The starting design was a 66-residue minibinder set against a HEAT repeat domain-containing protein from the Bacillus cereus group.

Target sequence: MEELKKRLVSTNIIERDKAIEEIIKSDLLSLRGELINIIEHGPTYAKVGAAKAFSQIATEEDIDTLKRILKMKSWHIRVEAIHGIYKVCGADSAEELTPLLKDKAYGVRVEVEKILNQLAQEKYPLK

Starting design: NEDEPSEEETDEEFLALYEGETDPRVVAAIKRLLARRKAAGPKGAKRQQYLMYQEARRIIAELRRQ

The two are predicted to dock like this:
């Protein structure tokens, strides 16, 4: 556990990515607090990866945190939160994500459009 | 879509994502991508920011598997 915390803030991005994948694959919910701490207070180079890991292990109890992350300055972090909200809320994510079609960042608008198109295709299955 | 976005990622902000990186394969890839963004000029910058990040993630994932 303490080794994963150190690897999450390594200056070596390959080492960080391996730690992130371990957290996601093993669904390590015990690291939720450390991931939030990195997102909010950690070094800039580590924040996006921590946001990815947090979003991919997130559950319904994390929705308020994901909504807070959606308002962060970095468009990279906002994109990871978008993926987290989609994972947690499924079809219900459309209400939260639709305003982001007007996000200031091009990358955010592209990713939100992809998700909303996926939801539109899923919403009306044949009976 | 036709919004007037005010948020632009500077070269310094892009490089901050890789601060302290010493792996020469990663460093070379980041330098190449930044040079491509500069060559694209101001009209291409927003699209290039998105594409650069996607390409950087792809390269890093490939290096991770080696």
């Amino acid at each position: 556990m303490e080794e994963l915390k150190k690897r999450l803030v390594s200056t070596n991005i390959i080492e960080r990515d391996k730690a992130i994948e371990e957290i996601i694959k093993s669904d390590l919910l015990s690291l939720r607090g450390e991931l939030i701490n990195i997102i909010e207070h950690g070094p800039t180079y580590a924040k996006v990866g921590a946001a990815k890991a947090f979003s991919q292990i997130a559950t319904e109890e994390d929705i308020d945190t994901l909504k807070r992350i959606l308002k962060m300055k970095s468009w990279h972090i906002r994109v990871e939160a978008i993926h987290g909200i989609y994972k947690v809320c499924g079809a219900d994510s459309a209400e939260e994500l639709t305003p982001l079609l007007k996000d200031k960042a091009y990358g955010v608008r592209v990713e939100v459009e992809k998700i909303l198109n996926q939801l539109a295709q899923e919403k009306y299955p044949l009976k | 879509n036709e919004d007037e976005p005010s948020e632009e990622e500077t070269d310094e902000e892009f490089l901050a994502l890789y601060e302290g990186e010493t792996d020469p394969r990663v460093v070379a890839a980041i330098k190449r991508l930044l040079a491509r963004r500069k060559a694209a000029g101001p009209k291409g910058a927003k699209r290039q920011q998105y594409l650069m990040y996607q390409e950087a993630r792809r390269i890093i994932a490939e290096l991770r598997r080696q």

Every structure and binding outcome here was predicted, with no affinity measurements behind it.

The binder's third helix supplied most of the interface. Its Tyr50 lay against target Trp75, Tyr106, Gly107, Val110 and Glu111, and its Tyr53 against target His76. Further along, binder Arg57 and Arg64 formed salt bridges with target Asp17. Binder Tyr18, Val26 and Ile60 gathered around target Ile13, while the acidic N-terminal loop reached target Arg78 and Lys104.

## Variant 1

Replacing tyrosine 53 with glycine made the modelled interaction weaker than the start's. Without its ring, this third-helix position lost target His76, and binder Arg57 lost its salt bridge to target Asp17. Glycine may also have loosened the helix. Tyrosine stayed.

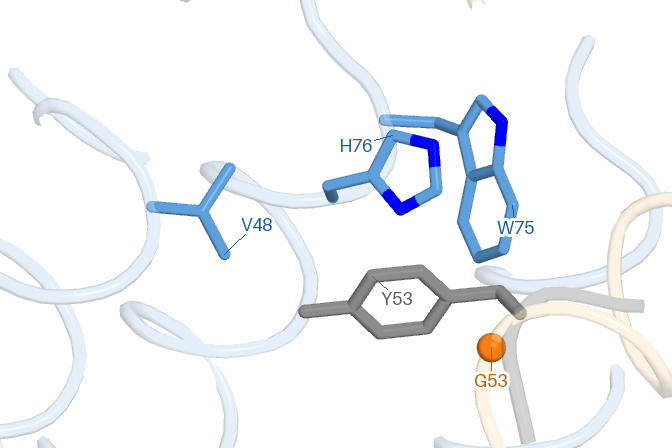
Tyrosine 53 to glycine, with the old side chain gray, the new residue orange, and target Val48, Trp75 and His76 blue. Only one of the repeated predictions is pictured each time, with dashes for its possible hydrogen bonds; the discussion ignores those that don't recur across predictions.

## Variant 2

Alanine 16 to methionine and tyrosine 18 to phenylalanine, both in the first helix, came out ahead in the prediction. The longer Met16 reached target Thr44, while Phe18 left target Ile13 and only grazed Tyr45. Binder Gln49 and Tyr53 gained packing against target Trp75 and Val48, respectively. Neither replacement could be credited alone, and both were carried forward.

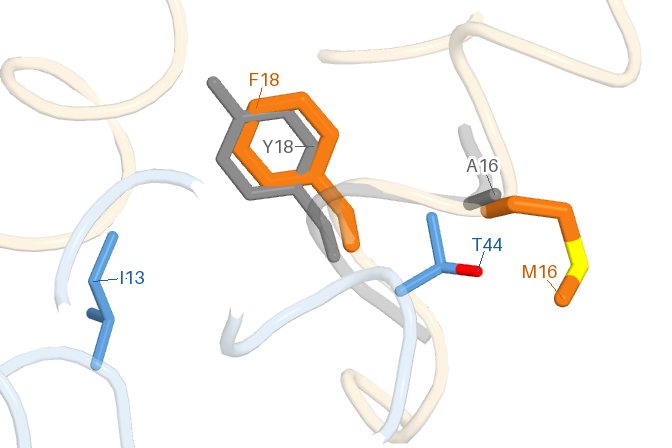
Alanine 16 to methionine and tyrosine 18 to phenylalanine, with target Ile13 and Thr44.

## Variant 3

Leucine 17 to phenylalanine with glutamate 21 to glutamine was predicted to diminish binding sharply against the best design so far. In the first helix, Phe17 kept target His76 and added Val48 and a backbone hydrogen bond to Arg16; loop residue Gln21 settled against target Ile13. However, the pose shifted, and the binder's N-terminal loop lost hydrogen bonds to target Lys104 and Tyr106, perhaps outweighing the local gains. Both were dropped.

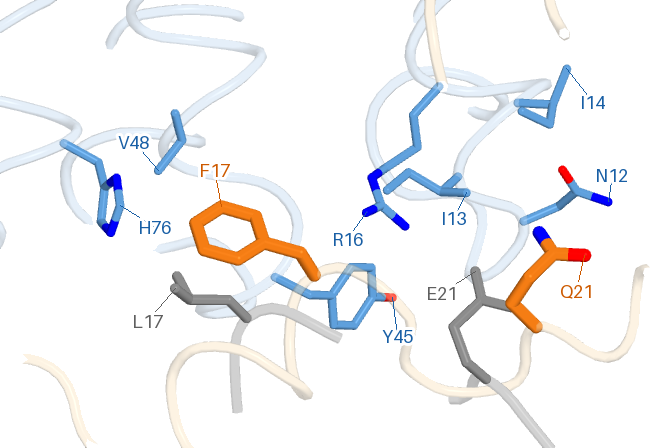
Leucine 17 to phenylalanine and glutamate 21 to glutamine, with target Ile13, Arg16, Val48 and His76.

## Variant 4

With glutamate 19 to arginine, tyrosine 50 to glutamate and alanine 61 to isoleucine, the modelled interaction became much weaker. Binder Glu50 retained only target Trp75, giving up the tyrosine's broad packing and its hydrogen bonds to Glu111 and Lys114. That loss seemed the likeliest cause, since binder Arg19 still only skimmed target Tyr45 and Ile61 gained packing on target Ile14. None was kept.

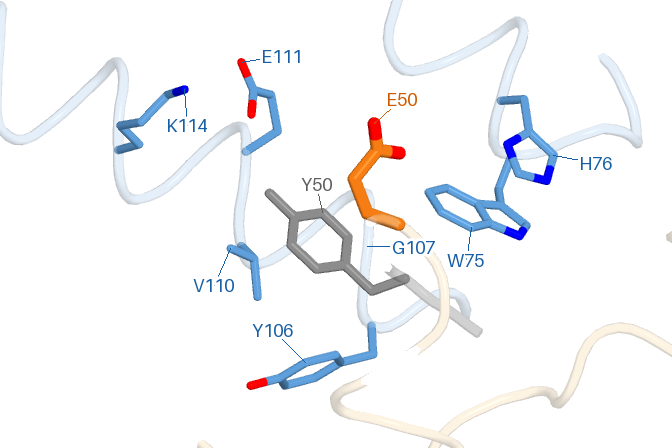
Tyrosine 50 to glutamate, with target Trp75, Tyr106, Val110, Glu111 and Lys114.

## Variant 5

Glutamate 21 to arginine came out behind in the prediction and was discarded. The loop glutamate had lightly touched target Thr11 and Ile13; arginine found no lasting partner. Hydrogen bonds from the binder's N-terminal loop to target Arg109 and Lys104 disappeared, suggesting an indirect cost.

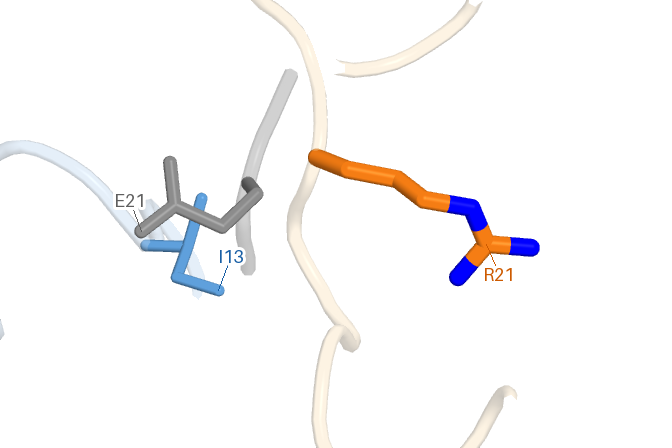
Glutamate 21 to arginine beside target Ile13, with the old binder laid onto the new pose.

## Variant 6

Lysine 46 to asparagine and tyrosine 50 to arginine weakened the modelled interaction, so neither was retained. Binder Asn46 still rested on target Tyr106. Arg50 held target Tyr106 and Val110 but lost the tyrosine's other packing and its hydrogen bonds. A flexible, charged chain probably covered this patch less well than an aromatic ring.

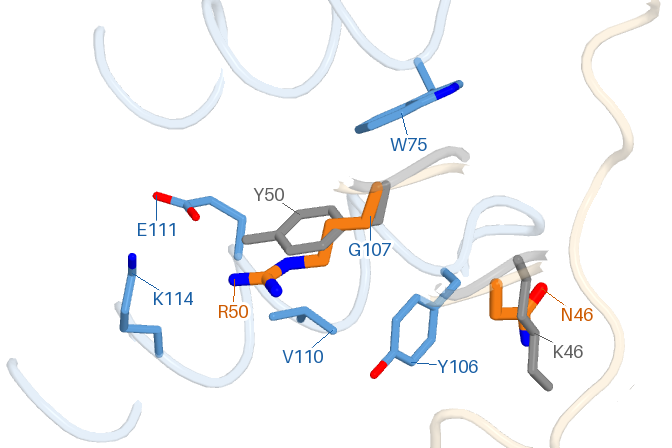
Tyrosine 50 to arginine and lysine 46 to asparagine, with target Trp75, Tyr106, Val110 and Glu111.

## Variant 7

Methionine 16 back to alanine, lysine 46 to serine and leucine 51 to glutamate were together predicted to boost binding. In the third helix, Ser46 hydrogen-bonded to the backbone of target Tyr106 and removed a positive charge near target Arg109. Binder Ala16 largely released target Thr44, position 51 had no stable contact before or after, and Phe18 came to rest on target Ile13. The individual contributions were unresolved, and this became the best design so far.

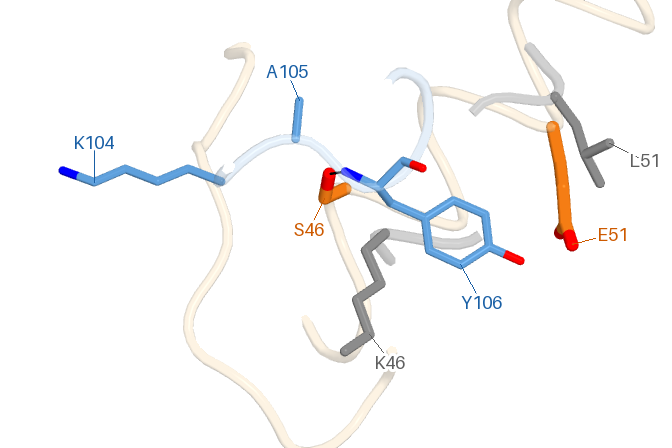
Lysine 46 to serine and leucine 51 to glutamate, with target Lys104, Ala105 and Tyr106.

## Variant 8

Tyrosine 53 to valine plus isoleucine 60 to leucine fell far behind in the prediction and was set aside. Binder Tyr53 had leaned on target Trp75 and His76, and Ile60 on target Ile13. The variant could not be placed reliably, so its contacts were unknown. Valine, short and less suited to helices, may have been a poor substitute for the ring.

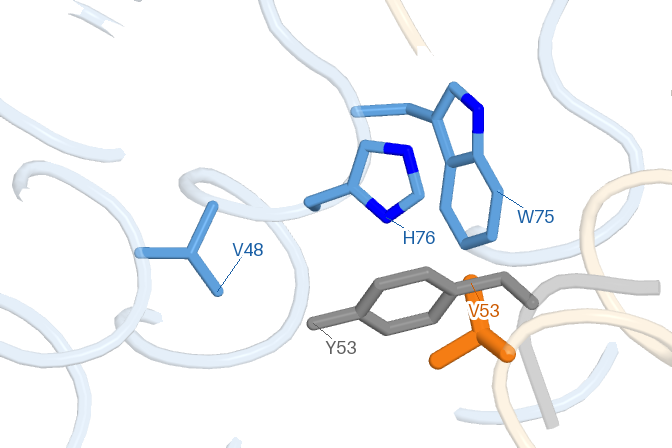
Tyrosine 53 to valine, with target Val48, Trp75 and His76.

## Variant 9

Serine 6 to alanine and glutamate 7 to arginine, in the N-terminal loop, greatly diminished predicted binding. Position 6 had no regular partner either way. Binder Glu7 had formed a salt bridge with target Arg78 and lain against Lys104, whereas Arg7 merely brushed Lys104. Reversing the charge beside these basic residues plausibly did the damage. Neither replacement stayed.

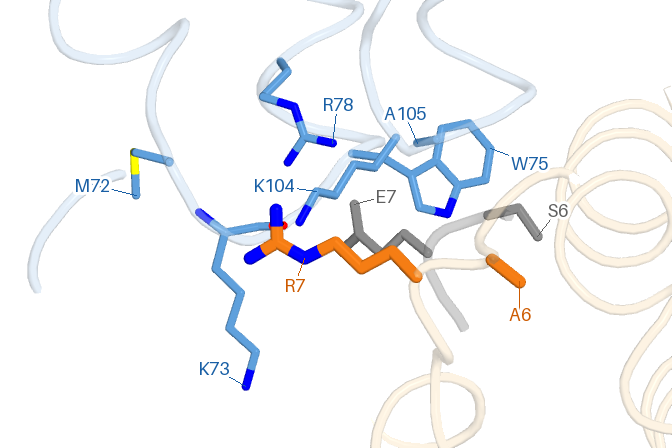
Glutamate 7 to arginine and serine 6 to alanine, with target Lys73, Arg78 and Lys104.

## Variant 10

Glutamate 13 to serine made the modelled interaction stronger and was carried forward. This first-helix glutamate had scarcely reached target Lys73, and serine made no lasting contact, so local contacts did not explain the gain. Rearranged loop contacts might have: binder Ser6 met target Lys104, and Glu8 gained packing on target Lys73 and a backbone hydrogen bond to Trp75, although binder Glu9 lost target His76.

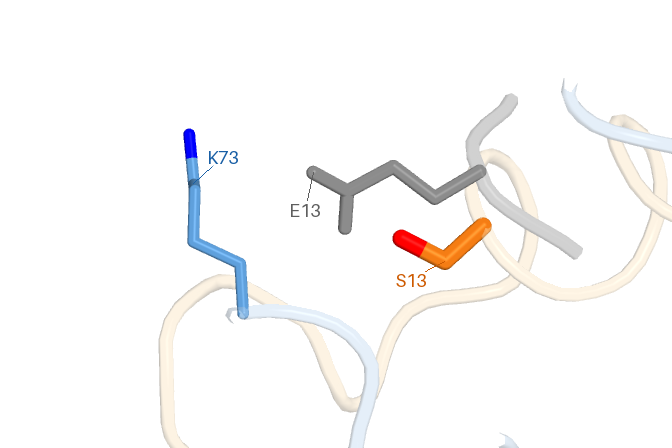
Glutamate 13 to serine, with target Lys73.

## Variant 11

Threonine 10 to serine, arginine 32 to valine and glutamine 49 to isoleucine left predicted binding essentially unchanged. Binder positions 10 and 32 stayed clear of the target, and position 49 remained at the fringe of target Trp75, consistent with peripheral roles. They were not adopted.

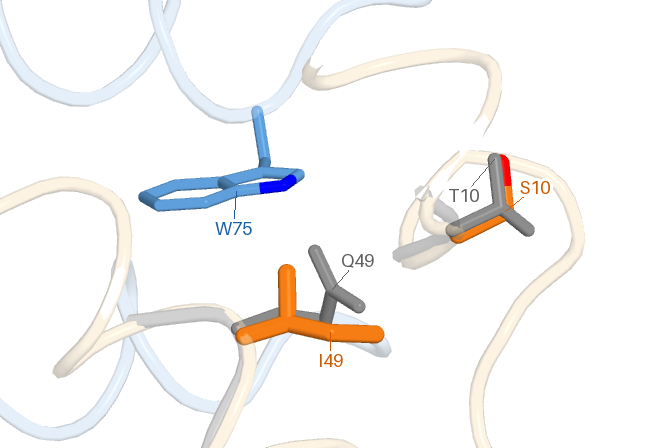
Glutamine 49 to isoleucine and threonine 10 to serine, with target Trp75.

## Variant 12

Glutamate 8 to valine and arginine 64 to leucine came out about level in the prediction and were not kept. Binder Val8 only grazed target Lys73 and Trp75. Leu64 lost the salt bridge to target Asp17 but lay against Asp17, Lys18 and Glu21. Either the lost contacts mattered little or the new packing compensated.

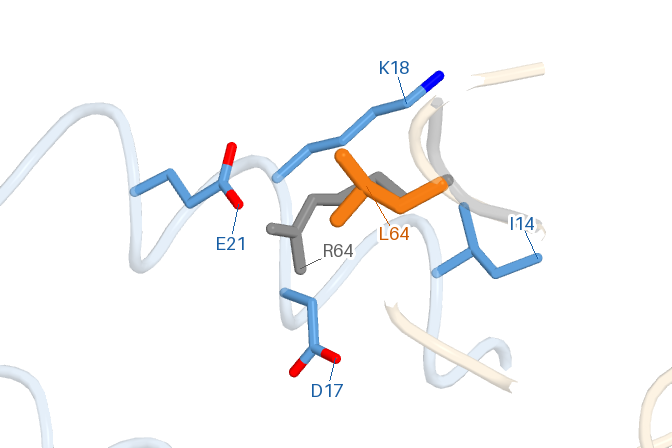
Arginine 64 to leucine, with target Ile14, Asp17, Lys18 and Glu21.

## Variant 13

Glutamate 19 to arginine, tyrosine 53 to lysine and leucine 63 to phenylalanine were predicted to diminish binding. Binder Lys53 kept target Trp75 and His76, adding a hydrogen bond to the latter; Arg19 engaged target Arg16 and Tyr45; Phe63 lost a faint contact with target Ile14. These changes did not readily explain the decline, though binder Leu17 and Glu21 lost hydrogen bonds and Val26 left target Ile13. All were dropped.

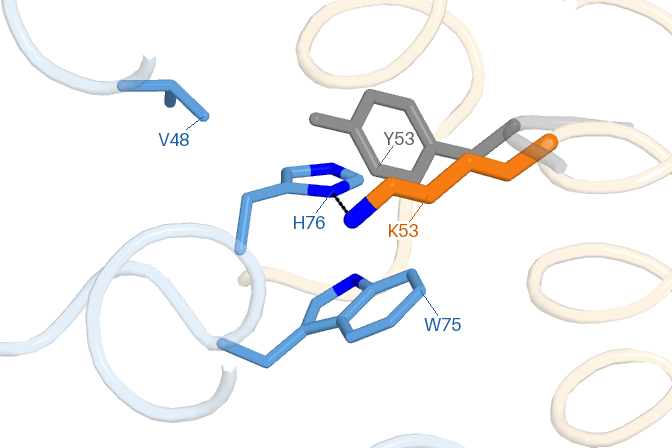
Tyrosine 53 to lysine, with target Val48, Trp75 and His76.

## Variant 14

Returning serine 46 to lysine made little difference to the prediction, so serine stayed. Lysine kept the packing on target Tyr106 and hydrogen-bonded to the backbone of Lys104, possibly offsetting its proximity to target Arg109. This cautioned against crediting serine alone for variant 7.

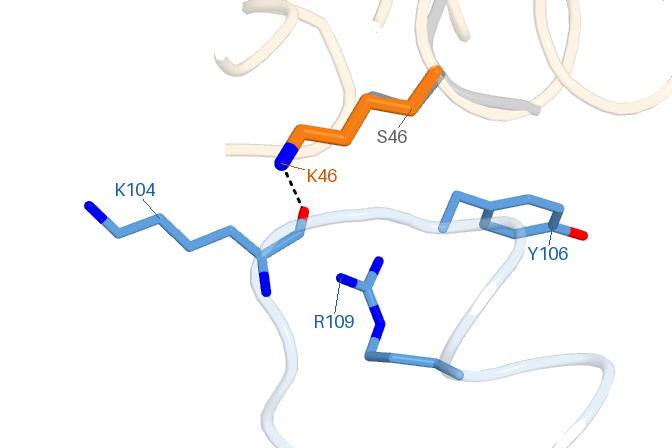
Serine 46 to lysine, with target Lys104, Tyr106 and Arg109.

## Variant 15

With glutamate 19 to proline, the modelled interaction got weaker. Proline sat more closely against target Tyr45, while binder Arg64 traded target Ile14 for Glu21. The contacts offered no clear cause; proline may have constrained the loop unfavorably. Glutamate remained.

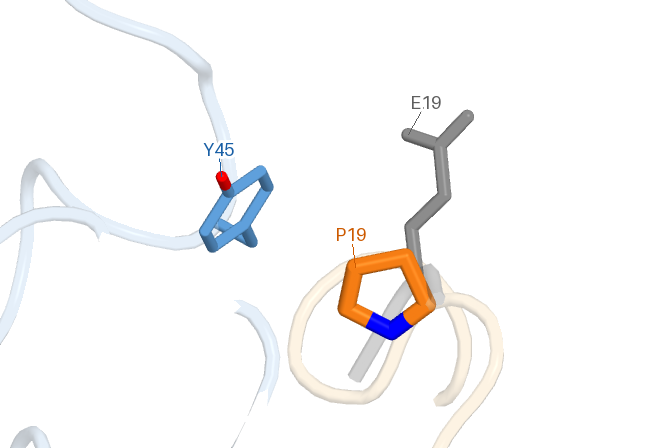
Glutamate 19 to proline, with target Tyr45.

## Variant 16

Glutamine 54 to asparagine roughly tied with the best design so far in the prediction and was not adopted. The shorter third-helix side chain gave up only a glancing contact with target Glu111, apparently a dispensable one.

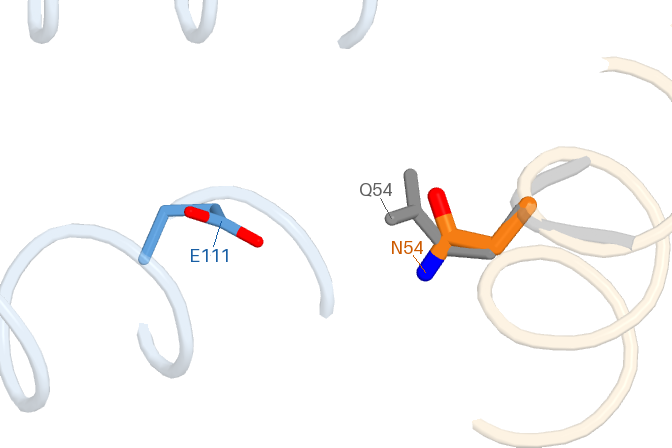
Glutamine 54 to asparagine, with target Glu111.

## The final design

Variant 10 was the overall best, far ahead of the start in the prediction and with a confidently modelled interface. It carried glutamate 13 to serine, tyrosine 18 to phenylalanine, lysine 46 to serine and leucine 51 to glutamate.

Final sequence: NEDEPSEEETDESFLALFEGETDPRVVAAIKRLLARRKAAGPKGASRQQYEMYQEARRIIAELRRQ

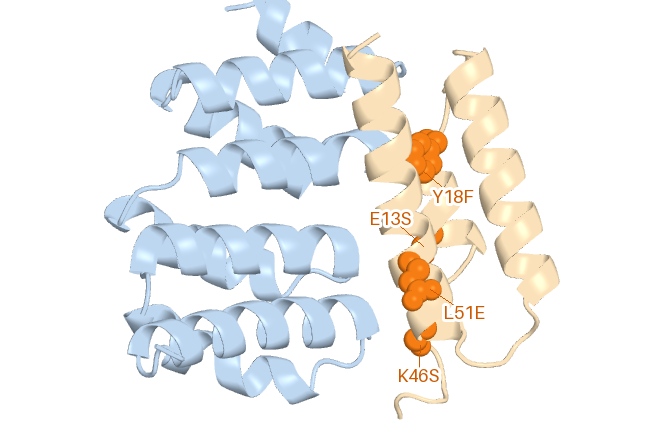
The final complex, with the target pale blue, the binder pale orange and side chains that differ from the start as orange spheres.

The predictions favored a third helix with two aromatic anchors: Tyr50, spanning target Trp75, Tyr106 and Val110 while hydrogen-bonding to Glu111 and Lys114, and Tyr53, against target Trp75 and His76. Every variant replacing either fell behind, though only Tyr53 was tested alone. The favored design also placed hydrophobic Phe18, Val26 and Ile60 around target Ile13, arginines beside target Asp17, and an acidic loop along the target's basic residues.

On the binder, serine was preferred to glutamate at 13, position 46 accepted serine or lysine, and Arg64 appeared replaceable. The predictions argued against proline at 19 and arginine at 21 and, less directly, against a positive charge at 7 or phenylalanine at 17 paired with glutamine at 21.